The binder covered a largely hydrophobic surface on a bacterial siderophore-interacting protein: a helical stretch near the N terminus, rich in phenylalanine and isoleucine, together with neighbouring strands and loops that carried both aromatic and charged side chains.

Target sequence: MSETNSFFKRSIKSIFSIFLTQTKVSKIVRLAENFVLIEMAGTKLKEAKWIPGCKVQVDVGNLTYRTYTPISVDKEEGKLSFLCYNRKEGPASTWIHSLKVGDPCEVFGPRESLDFSNLEGDAILFGDETSFGIAKVLQNNVKKKSYTFLELNSAEVGKEVLGHLGLTDHRMMERSLDGSHLQTMAKEMFDLISEIPDPKIFLTGRASSIQQVRAYLKDSGIPTNRLKVRSYWADGKKGLD

Starting binder, a three-helix miniprotein of 67 residues: KVPLSPEMLAEFRRLSILYGRYDKAGNLDKAAEVAREQKKIVMQLKDGDDAELLFREFIAIFREEQK

Modelled complex:
């Protein structure tokens, strides 16, 4: 079993080598119980093409890969960092709990996902705890102003973590079990969209939440081609994004 | 370099099944030969999204073949 898994991992490295980046963990900052900021270093990162909004996928053990958003890249030292959020126990939470500085880490990427390199106007982002990283990247790269709407489990924890990240312009709403918070958030987003000339609009996070917000905005007259969607997870599904 | 075609996807899936069977049987030399053929397909890809699809497919197939 373990020898077979090791051979399979070496085969993956060989097959996908042109898309893989060898790194090691260089810094770990535990911001809250479920939120850990990880920095990785690797020589190939010195030459990586950085696109703000890109993604990496990380081997978190047991042949499981998780998608993260690089928040920052230091090309001179060949480093990148990303925020991990783990709501439930599983391979990712086990990996985060045991992770130590110096541990080897292989990442698939960095690769394009969202692209914030040419945001000339205002931008609006919807998301959740999995979106804290991309929200910070958006804030750092929009030329005018970013407006971030976040559903989450704990506004108190969210305020602490977002404070550490320096995300200054955000609005949080704690989830209701019936999803009614989403109608409220979508209405607030629509009102803001109506006041801003041609904002870029990004819907991220939970697939079902995205679907509801998108439906509200579409029914309110926002053409779907104005909405960029990136689902990071779905109920009952293992996350790929 | 090219986008992932239906023919390339079908061939990569076939190779992934074959790899899993050789690996399960302990025939790691043959599994390595299959992996080299899989690599030829991946090296043709223009798009990292296509590579990610193949990556996920291989892991899923490998797990199924180990059952």
């Amino acid at each position: 079993m373990s020898e077979t898994n090791s051979f399979f991992k070496r085969s993956i490295k060989s097959i996908f080598s042109i898309f893989l980046t060898q790194t090691k963990v260089s810094k770990i900052v535990r911001l809250a119980e479920n939120f850990v900021l990880i920095e990785m270093a690797g020589t190939k990162l010195k030459e990586a093409k950085w696109i703000p909004g890109c993604k990496v996928q990380v081997d978190v053990g047991n042949l499981t890969y998780r998608t993260y958003t690089p928040i920052s890249v230091d090309k001179e030292e060949g480093k990148l960092s990303f925020l991990c959020y783990n709501r439930k126990e599983g391979p990712a939470s086990t990996w985060i709990h045991s992770l130590k500085v110096g541990d080897p880490c292989e990442v698939f990427g960095p690769r394009e996902s969202l692209d914030f390199s040419n945001l000339e106007g205002d931008a609006i982002l919807f998301g959740d705890e999995t979106s804290f990283g991309i929200a910070k990247v958006l804030q750092n790269n929009v030329k005018k102003k970013s407006y971030t709407f976040l559903e989450l489990n704990s506004a108190e924890v969210g305020k602490e973590v977002l404070g550490h990240l320096g995300l200054t312009d955000h609005r949080m709403m704690e989830r209701s079990l019936d999803g009614s918070h989403l109608q409220t958030m979508a209405k607030e987003m629509f009102d803001l969209i109506s006041e801003i000339p041609d904002p870029k609009i990004f819907l991220t996070g939970r697939a079902s939440s995205i679907q509801q917000v998108r439906a509200y905005l579409k029914d309110s007259g926002i053409p779907t081609n104005r909405l960029k969607v990136r689902s990071y997870w779905a109920d009952g599904k293992k996350g790929l994004d | 370099k090219v986008p992932l075609s239906p023919e390339m996807l079908a061939e990569f899936r076939r190779l992934s099944i074959l790899y899993g069977r050789y690996d399960k049987a302990g025939n790691l030399d043959k599994a390595a030969e299959v992996a080299r053929e899989q690599k030829k397909i991946v090296m043709q890809l223009k798009d990292g999204d296509d590579a990610e699809l193949l990556f996920r497919e291989f892991i899923a197939i490998f797990r199924e073949e180990q059952k």

All structures and outcomes here were predicted, with no affinity measurements to back them up.

In the starting model, the binder's first two helices lay against the target helix, touching residues between F7 and F19. The third binder helix touched that stretch too, and also reached target Q57, Y65 and F108 on the strands and N62, L63 and R111 in the loops. Each candidate added two mutations to the running best, so any explanation of what one mutation did is an inference.

## Candidate 1: F55K/R63F

F55K/R63F made the modelled interaction much weaker than in the starting design. Binder F55, on helix 3, had sat among target I12, F16, Y65 and F108, whereas lysine touched only F19. Binder F63 exchanged the arginine's hydrogen bonds to the target backbone for contact with Q57, Y65 and F108. The pose shifted, plausibly because burying a charge at position 55 was too costly.

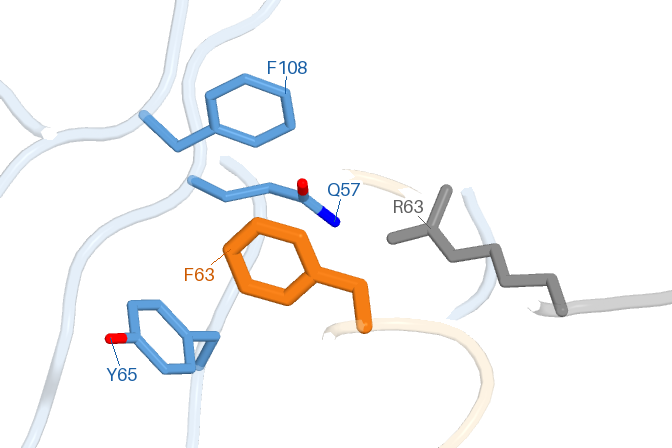
R63F near target Q57, Y65 and F108, with the old binder laid onto the new pose (old side chain gray, new one orange, target residues blue). In every panel, a dashed line is a polar contact in that particular model; the text counts only contacts that most of the models share.

## Candidate 2: L54A/R63L

With L54A/R63L, the modelled interface deteriorated sharply, and the start remained the running best. Binder A54 still touched target F16, though with less side chain to bury. Leucine at binder position 63 could not replace the arginine's hydrogen bonds to the backbone of target N62 and L63, and it found no lasting contact.

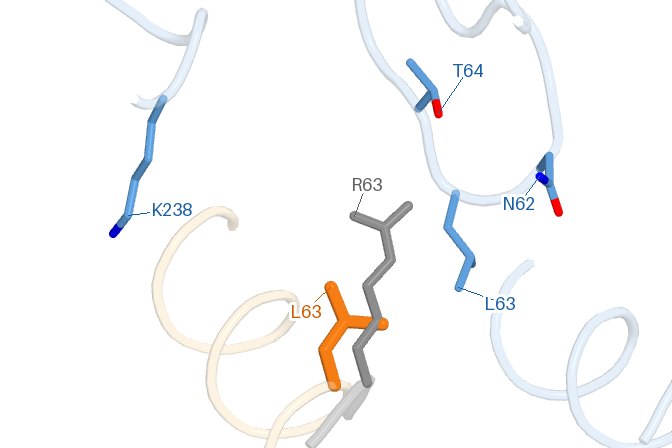
R63L beside target N62, L63 and T64.

## Candidate 3: G48I/F55L

G48I/F55L improved the modelled interface and became the running best. Binder G48, on helix 3, had offered only a backbone hydrogen bond to target R111; isoleucine nestled against F19, F108, G109 and R111. Binder L55 kept all the hydrophobic partners of the phenylalanine. The added packing probably outweighed the polar losses elsewhere, which included the salt bridge from binder E52 to target K55.

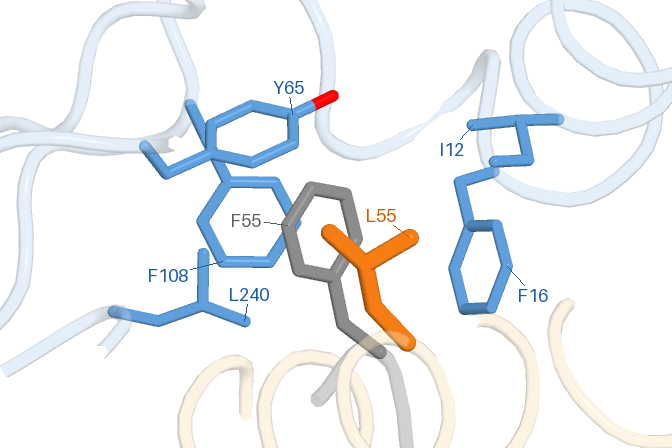
F55L among target I12, F16, Y65 and F108.

## Candidate 4: L9K/Q38L

L9K/Q38L left the modelled interaction essentially unchanged and was not kept. Binder position 9, on helix 1, had no persistent target contact as either leucine or lysine. Position 38, on helix 2, leaned on target I15 before and after, so a more hydrophobic side chain there brought no evident benefit.

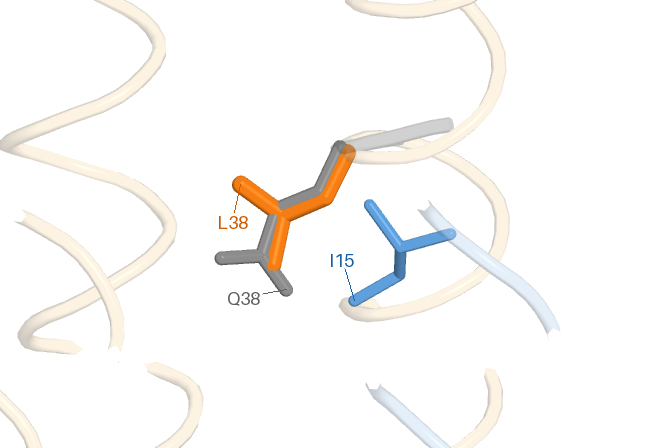
Q38L next to target I15.

## Candidate 5: M43V/R56L

The modelled interaction got weaker with M43V/R56L. Binder V43 touched target I18 as the methionine had, and neither residue at position 56 engaged the target consistently. Binder K39 lost its contact with target S14, but the contacts offered no clear explanation for the decline.

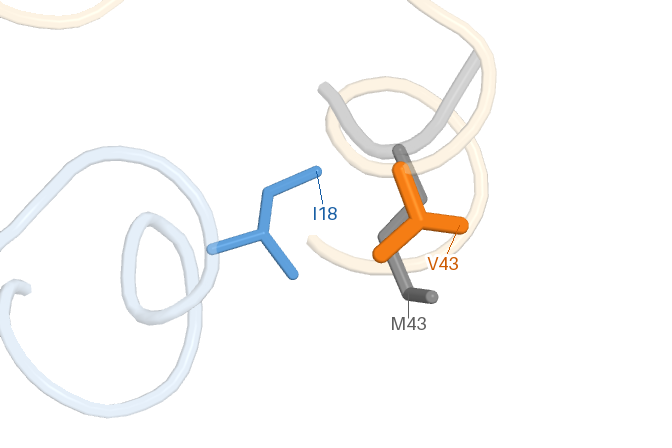
M43V next to target I18.

## Candidate 6: D49N/R63E

D49N/R63E caused the modelled interface to deteriorate. The salt bridge from binder D49 to target R111 became a hydrogen bond from a neutral asparagine. Binder R63 had donated a hydrogen bond to the backbone of target N62, which glutamate could not do. Helix 3 thus gave up polar attraction near both ends, and either change could have been responsible.

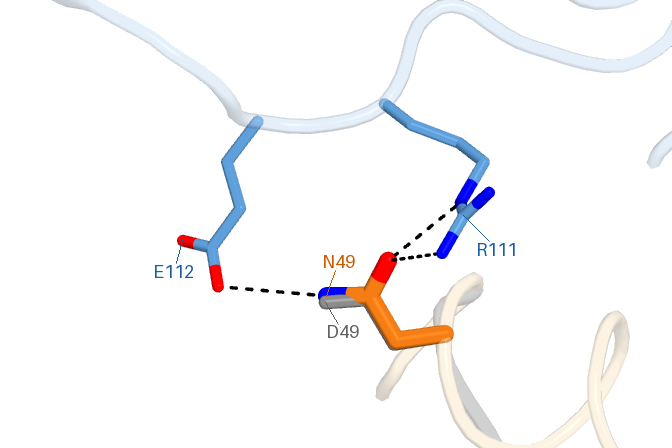
D49N with target R111 and E112.

## Candidate 7: L55F/R63H

L55F/R63H gave a weaker modelled interaction than the running best. The restored binder F55 met target I12, F16 and Y65 but missed F108, while the shorter H63 did not maintain the bond to the backbone of target N62. Phenylalanine, leucine, glutamate and histidine at binder position 63 had now all appeared in poorer candidates. That suggested a preference for arginine, although each came with a second mutation.

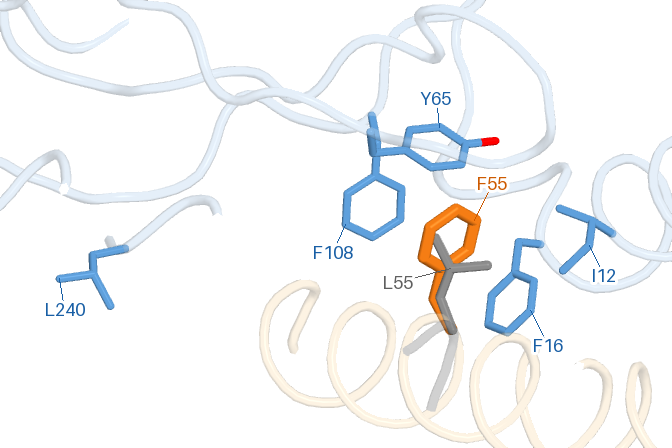
L55F surrounded by target I12, F16, Y65 and F108.

## Candidate 8: D23Y/A35S

After D23Y/A35S, the modelled interface was about as good as before, and neither mutation was retained. Binder D23 had only grazed target T4 and F7; tyrosine hydrogen-bonded to the T4 backbone and rested on F7. Binder S35 kept the alanine's contact with target I15, but binder A31 lost F7, so the gains at this edge may simply have been offset.

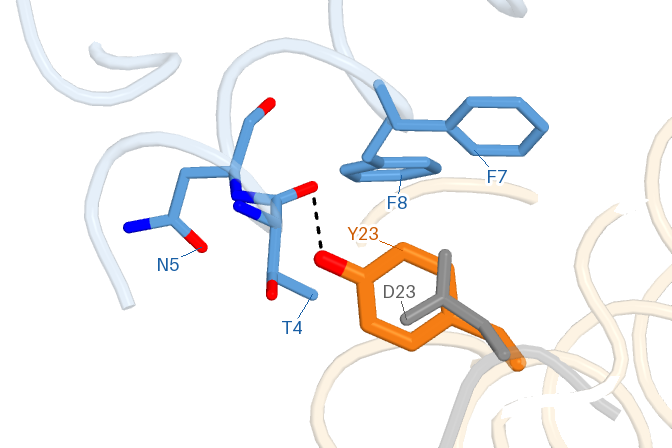
D23Y near target T4, N5, F7 and F8.

## Candidate 9: L55Y/I59W

L55Y/I59W weakened the modelled interaction greatly. Binder Y55 lost target F108, and W59 touched only target F8, where isoleucine had also reached L63 and Y65. The hydrogen bond from binder R63 to target N62 disappeared as well. Larger side chains thus reached less of the target, perhaps because they kept helix 3 from seating properly.

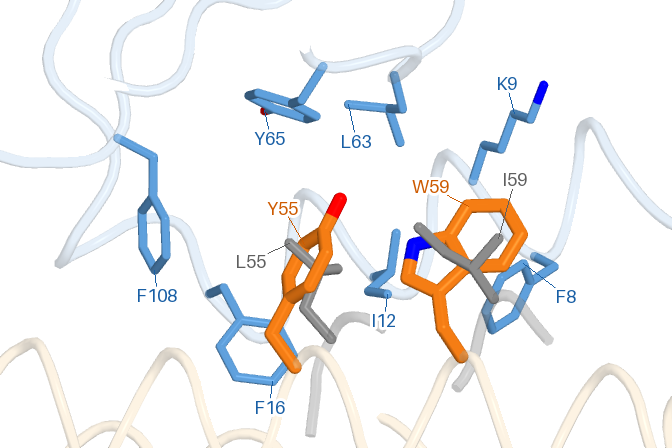
L55Y/I59W with target F8, I12, F16, L63, Y65 and F108.

## Candidate 10: I48G/E52W

With I48G/E52W the modelled interaction got stronger, making this the running best. Binder E52 had formed a salt bridge with target R111 and a hydrogen bond with Q57, but it also sat near the negatively charged D241. Tryptophan spread across target Q57, Y65, F108, R111 and D241, and hydrogen-bonded to D241. Binder G48 gave up most of the isoleucine's packing, so broader coverage and relief of repulsion at position 52 were the likelier causes.

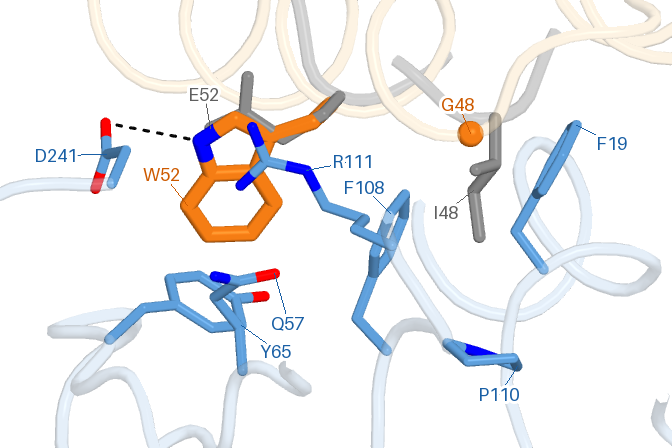
E52W and I48G against target F19, Q57, Y65, F108, R111 and D241.

## Candidate 11: Q38Y/F58I

Q38Y/F58I made no real difference to the modelled interface and was set aside. Binder Y38 touched target I15, as glutamine had. Binder I58 held on to target F8 and I12 and traded I15 for F16. Some packing vanished elsewhere, including binder F12 against target F16, yet an aromatic ring at position 58 appeared dispensable.

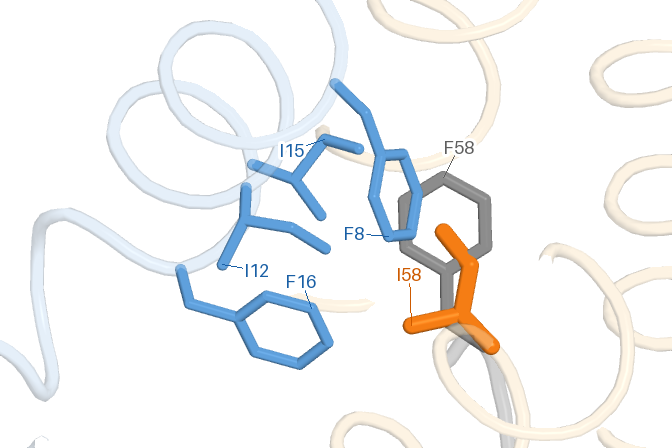
F58I among target F8, I12, I15 and F16.

## Candidate 12: W52V/F62Y

The modelled interface deteriorated badly with W52V/F62Y. Binder V52 still reached target F108 and R111 but lost Q57, Y65 and D241, hydrogen bond included. Binder Y62 stayed on target F8, like the phenylalanine. Valine was probably too small to span the patch that tryptophan had covered, though a cost from the new hydroxyl at position 62 could not be excluded.

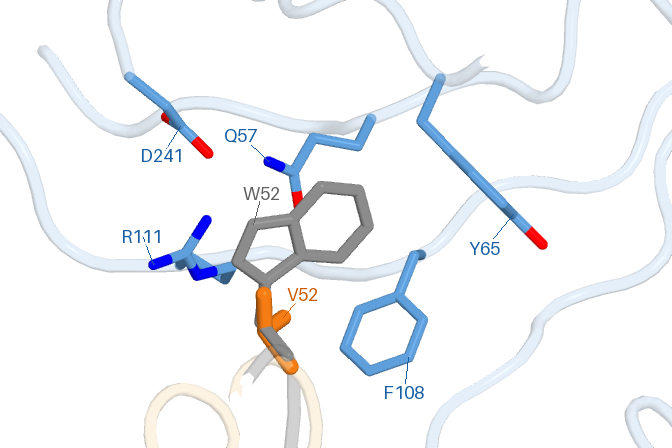
W52V facing target Q57, Y65, F108, R111 and D241.

## Candidate 13: K39T/F62L

K39T/F62L held the modelled interaction roughly level, so the running best stood. Binder K39 had lain along target S14 and I15, which the shorter threonine only brushed. Leucine at binder position 62 preserved the contact with target F8, suggesting that a nonaromatic hydrophobe could serve there. Binder D23 also gained a hydrogen bond to target N5.

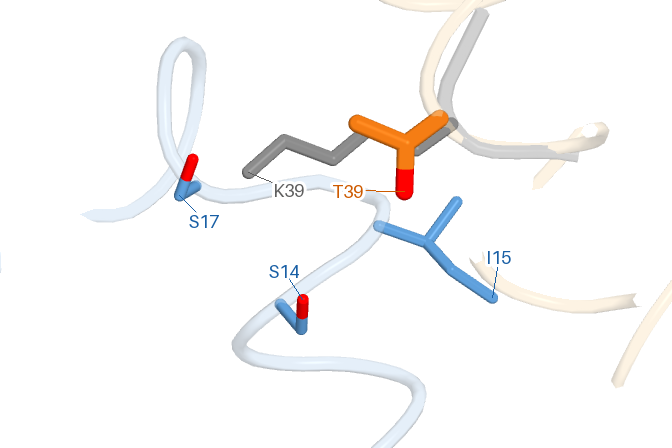
K39T beside target S14, I15 and S17.

## Candidate 14: G48V/F58R

G48V/F58R strengthened the modelled interaction, and both mutations were carried forward. Binder V48 filled the space against target F19, F108 and R111 that glycine had scarcely reached. Binder R58 kept the phenylalanine's contacts with target F8, I12 and I15 and hydrogen-bonded to S11, while binder Y19 lost its own bond to that serine. Arginine can lay its aliphatic stem on hydrophobic neighbours while its tip finds a polar partner, so both mutations may have helped.

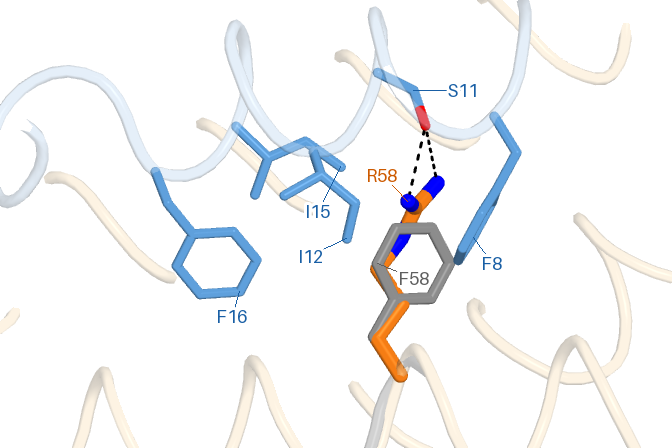
F58R with target F8, S11, I12 and I15.

## Candidate 15: L54P/I59F

L54P/I59F left the modelled interaction far weaker. Binder L54 had touched target F16, and I59 had touched target F8 and L63, but the mutant could not be placed reliably enough to read new contacts. Proline lacks the backbone NH needed within a helix, so disruption of helix 3 was a likely cause.

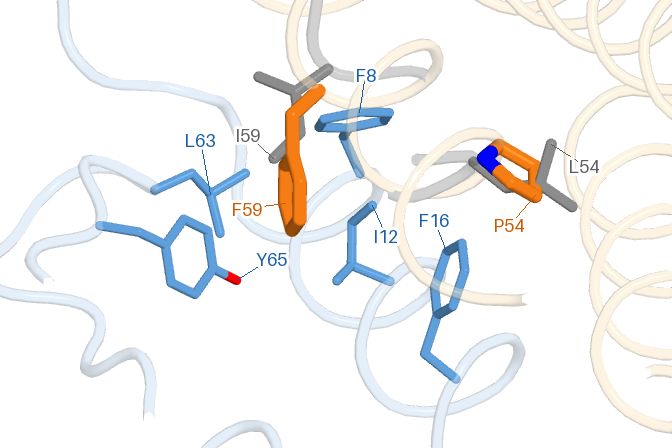
L54P/I59F laid onto the earlier design's pose, near target F8, I12, F16, L63 and Y65.

## Candidate 16: A35I/L55F

The modelled interface neither improved nor deteriorated appreciably with A35I/L55F, which was not adopted. Binder I35 added target S11 to the alanine's contact with I15, and F55 had the same partners as leucine. Binder F62 gained target T4 and N5, while binder R58 lost I15 and its bond to S11. In this setting, phenylalanine seemed an acceptable alternative at position 55.

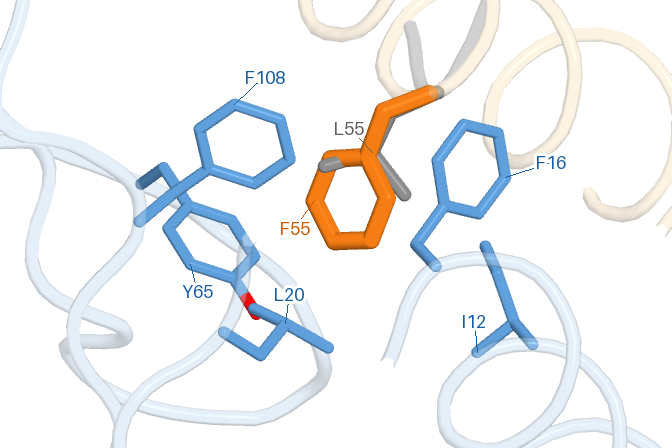
L55F amid target I12, F16, Y65 and F108.

## Candidate 17: Q38R/V48D

Q38R/V48D brought a large deterioration in the modelled interface. Binder D48 kept only target F19, losing F108 and R111 and forming no salt bridge with that arginine. Binder R38 made only glancing contact with target S11 and I15, and binder Y19 came away from target F7, F8 and S11. Placing charges against hydrophobic surface, at either position, probably disturbed the fit.

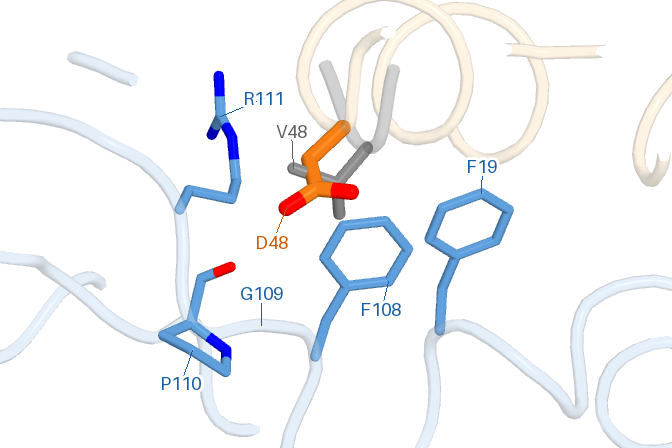
V48D near target F19, F108 and R111.

## Candidate 18: K1M/V42A

K1M/V42A had little effect on the modelled interaction and was not taken up. The binder's first residue only skimmed target I18 in either form. Binder A42 retained target I15 and F16 but lost the valine's contact with F19. Elsewhere, binder F12 gained target I15 while binder M43 lost I18, changes that may have roughly balanced.

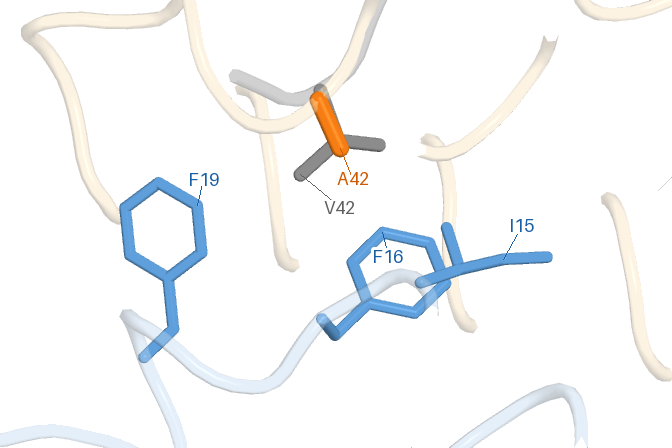
V42A against target I15, F16 and F19.

## What this target wants from a binder

The best design overall was candidate 14: KVPLSPEMLAEFRRLSILYGRYDKAGNLDKAAEVAREQKKIVMQLKDVDDAWLLLRERIAIFREEQK

It differed from the start by G48V/E52W/F55L/F58R, all on helix 3. Its modelled interaction was far stronger, and its interface was predicted with confidence.

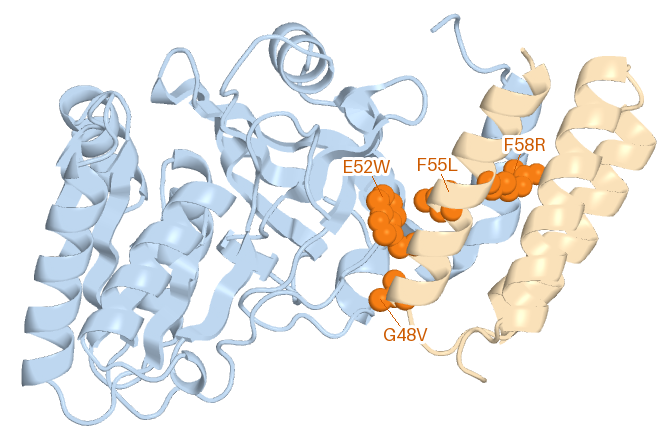
The whole final complex, with the target pale blue, the binder pale orange and side chains that differ from the start as orange spheres.

The predictions favored an interface carried by binder helix 3. They preferred a branched hydrophobe at position 48, against target F19 and F108, and tryptophan at 52, spanning the strands and bonding to target D241. Position 55 suited leucine, or in some settings phenylalanine, among target I12, F16, Y65 and F108. Position 58 accepted several side chains able to cover target F8 and I12, with arginine also reaching S11. Binder L54, I59 and a hydrophobe at 62 completed the packing, flanked by D49 pairing with target R111 and R63 bonding to the backbone of target N62.

Binder helices 1 and 2 covered the target helix, and mutations there often came with little predicted change. Bearing in mind that mutations came in pairs, the predictions argued against charge at binder positions 48 or 55, a small residue at 52, tyrosine at 55 together with tryptophan at 59, proline within helix 3, and replacing R63.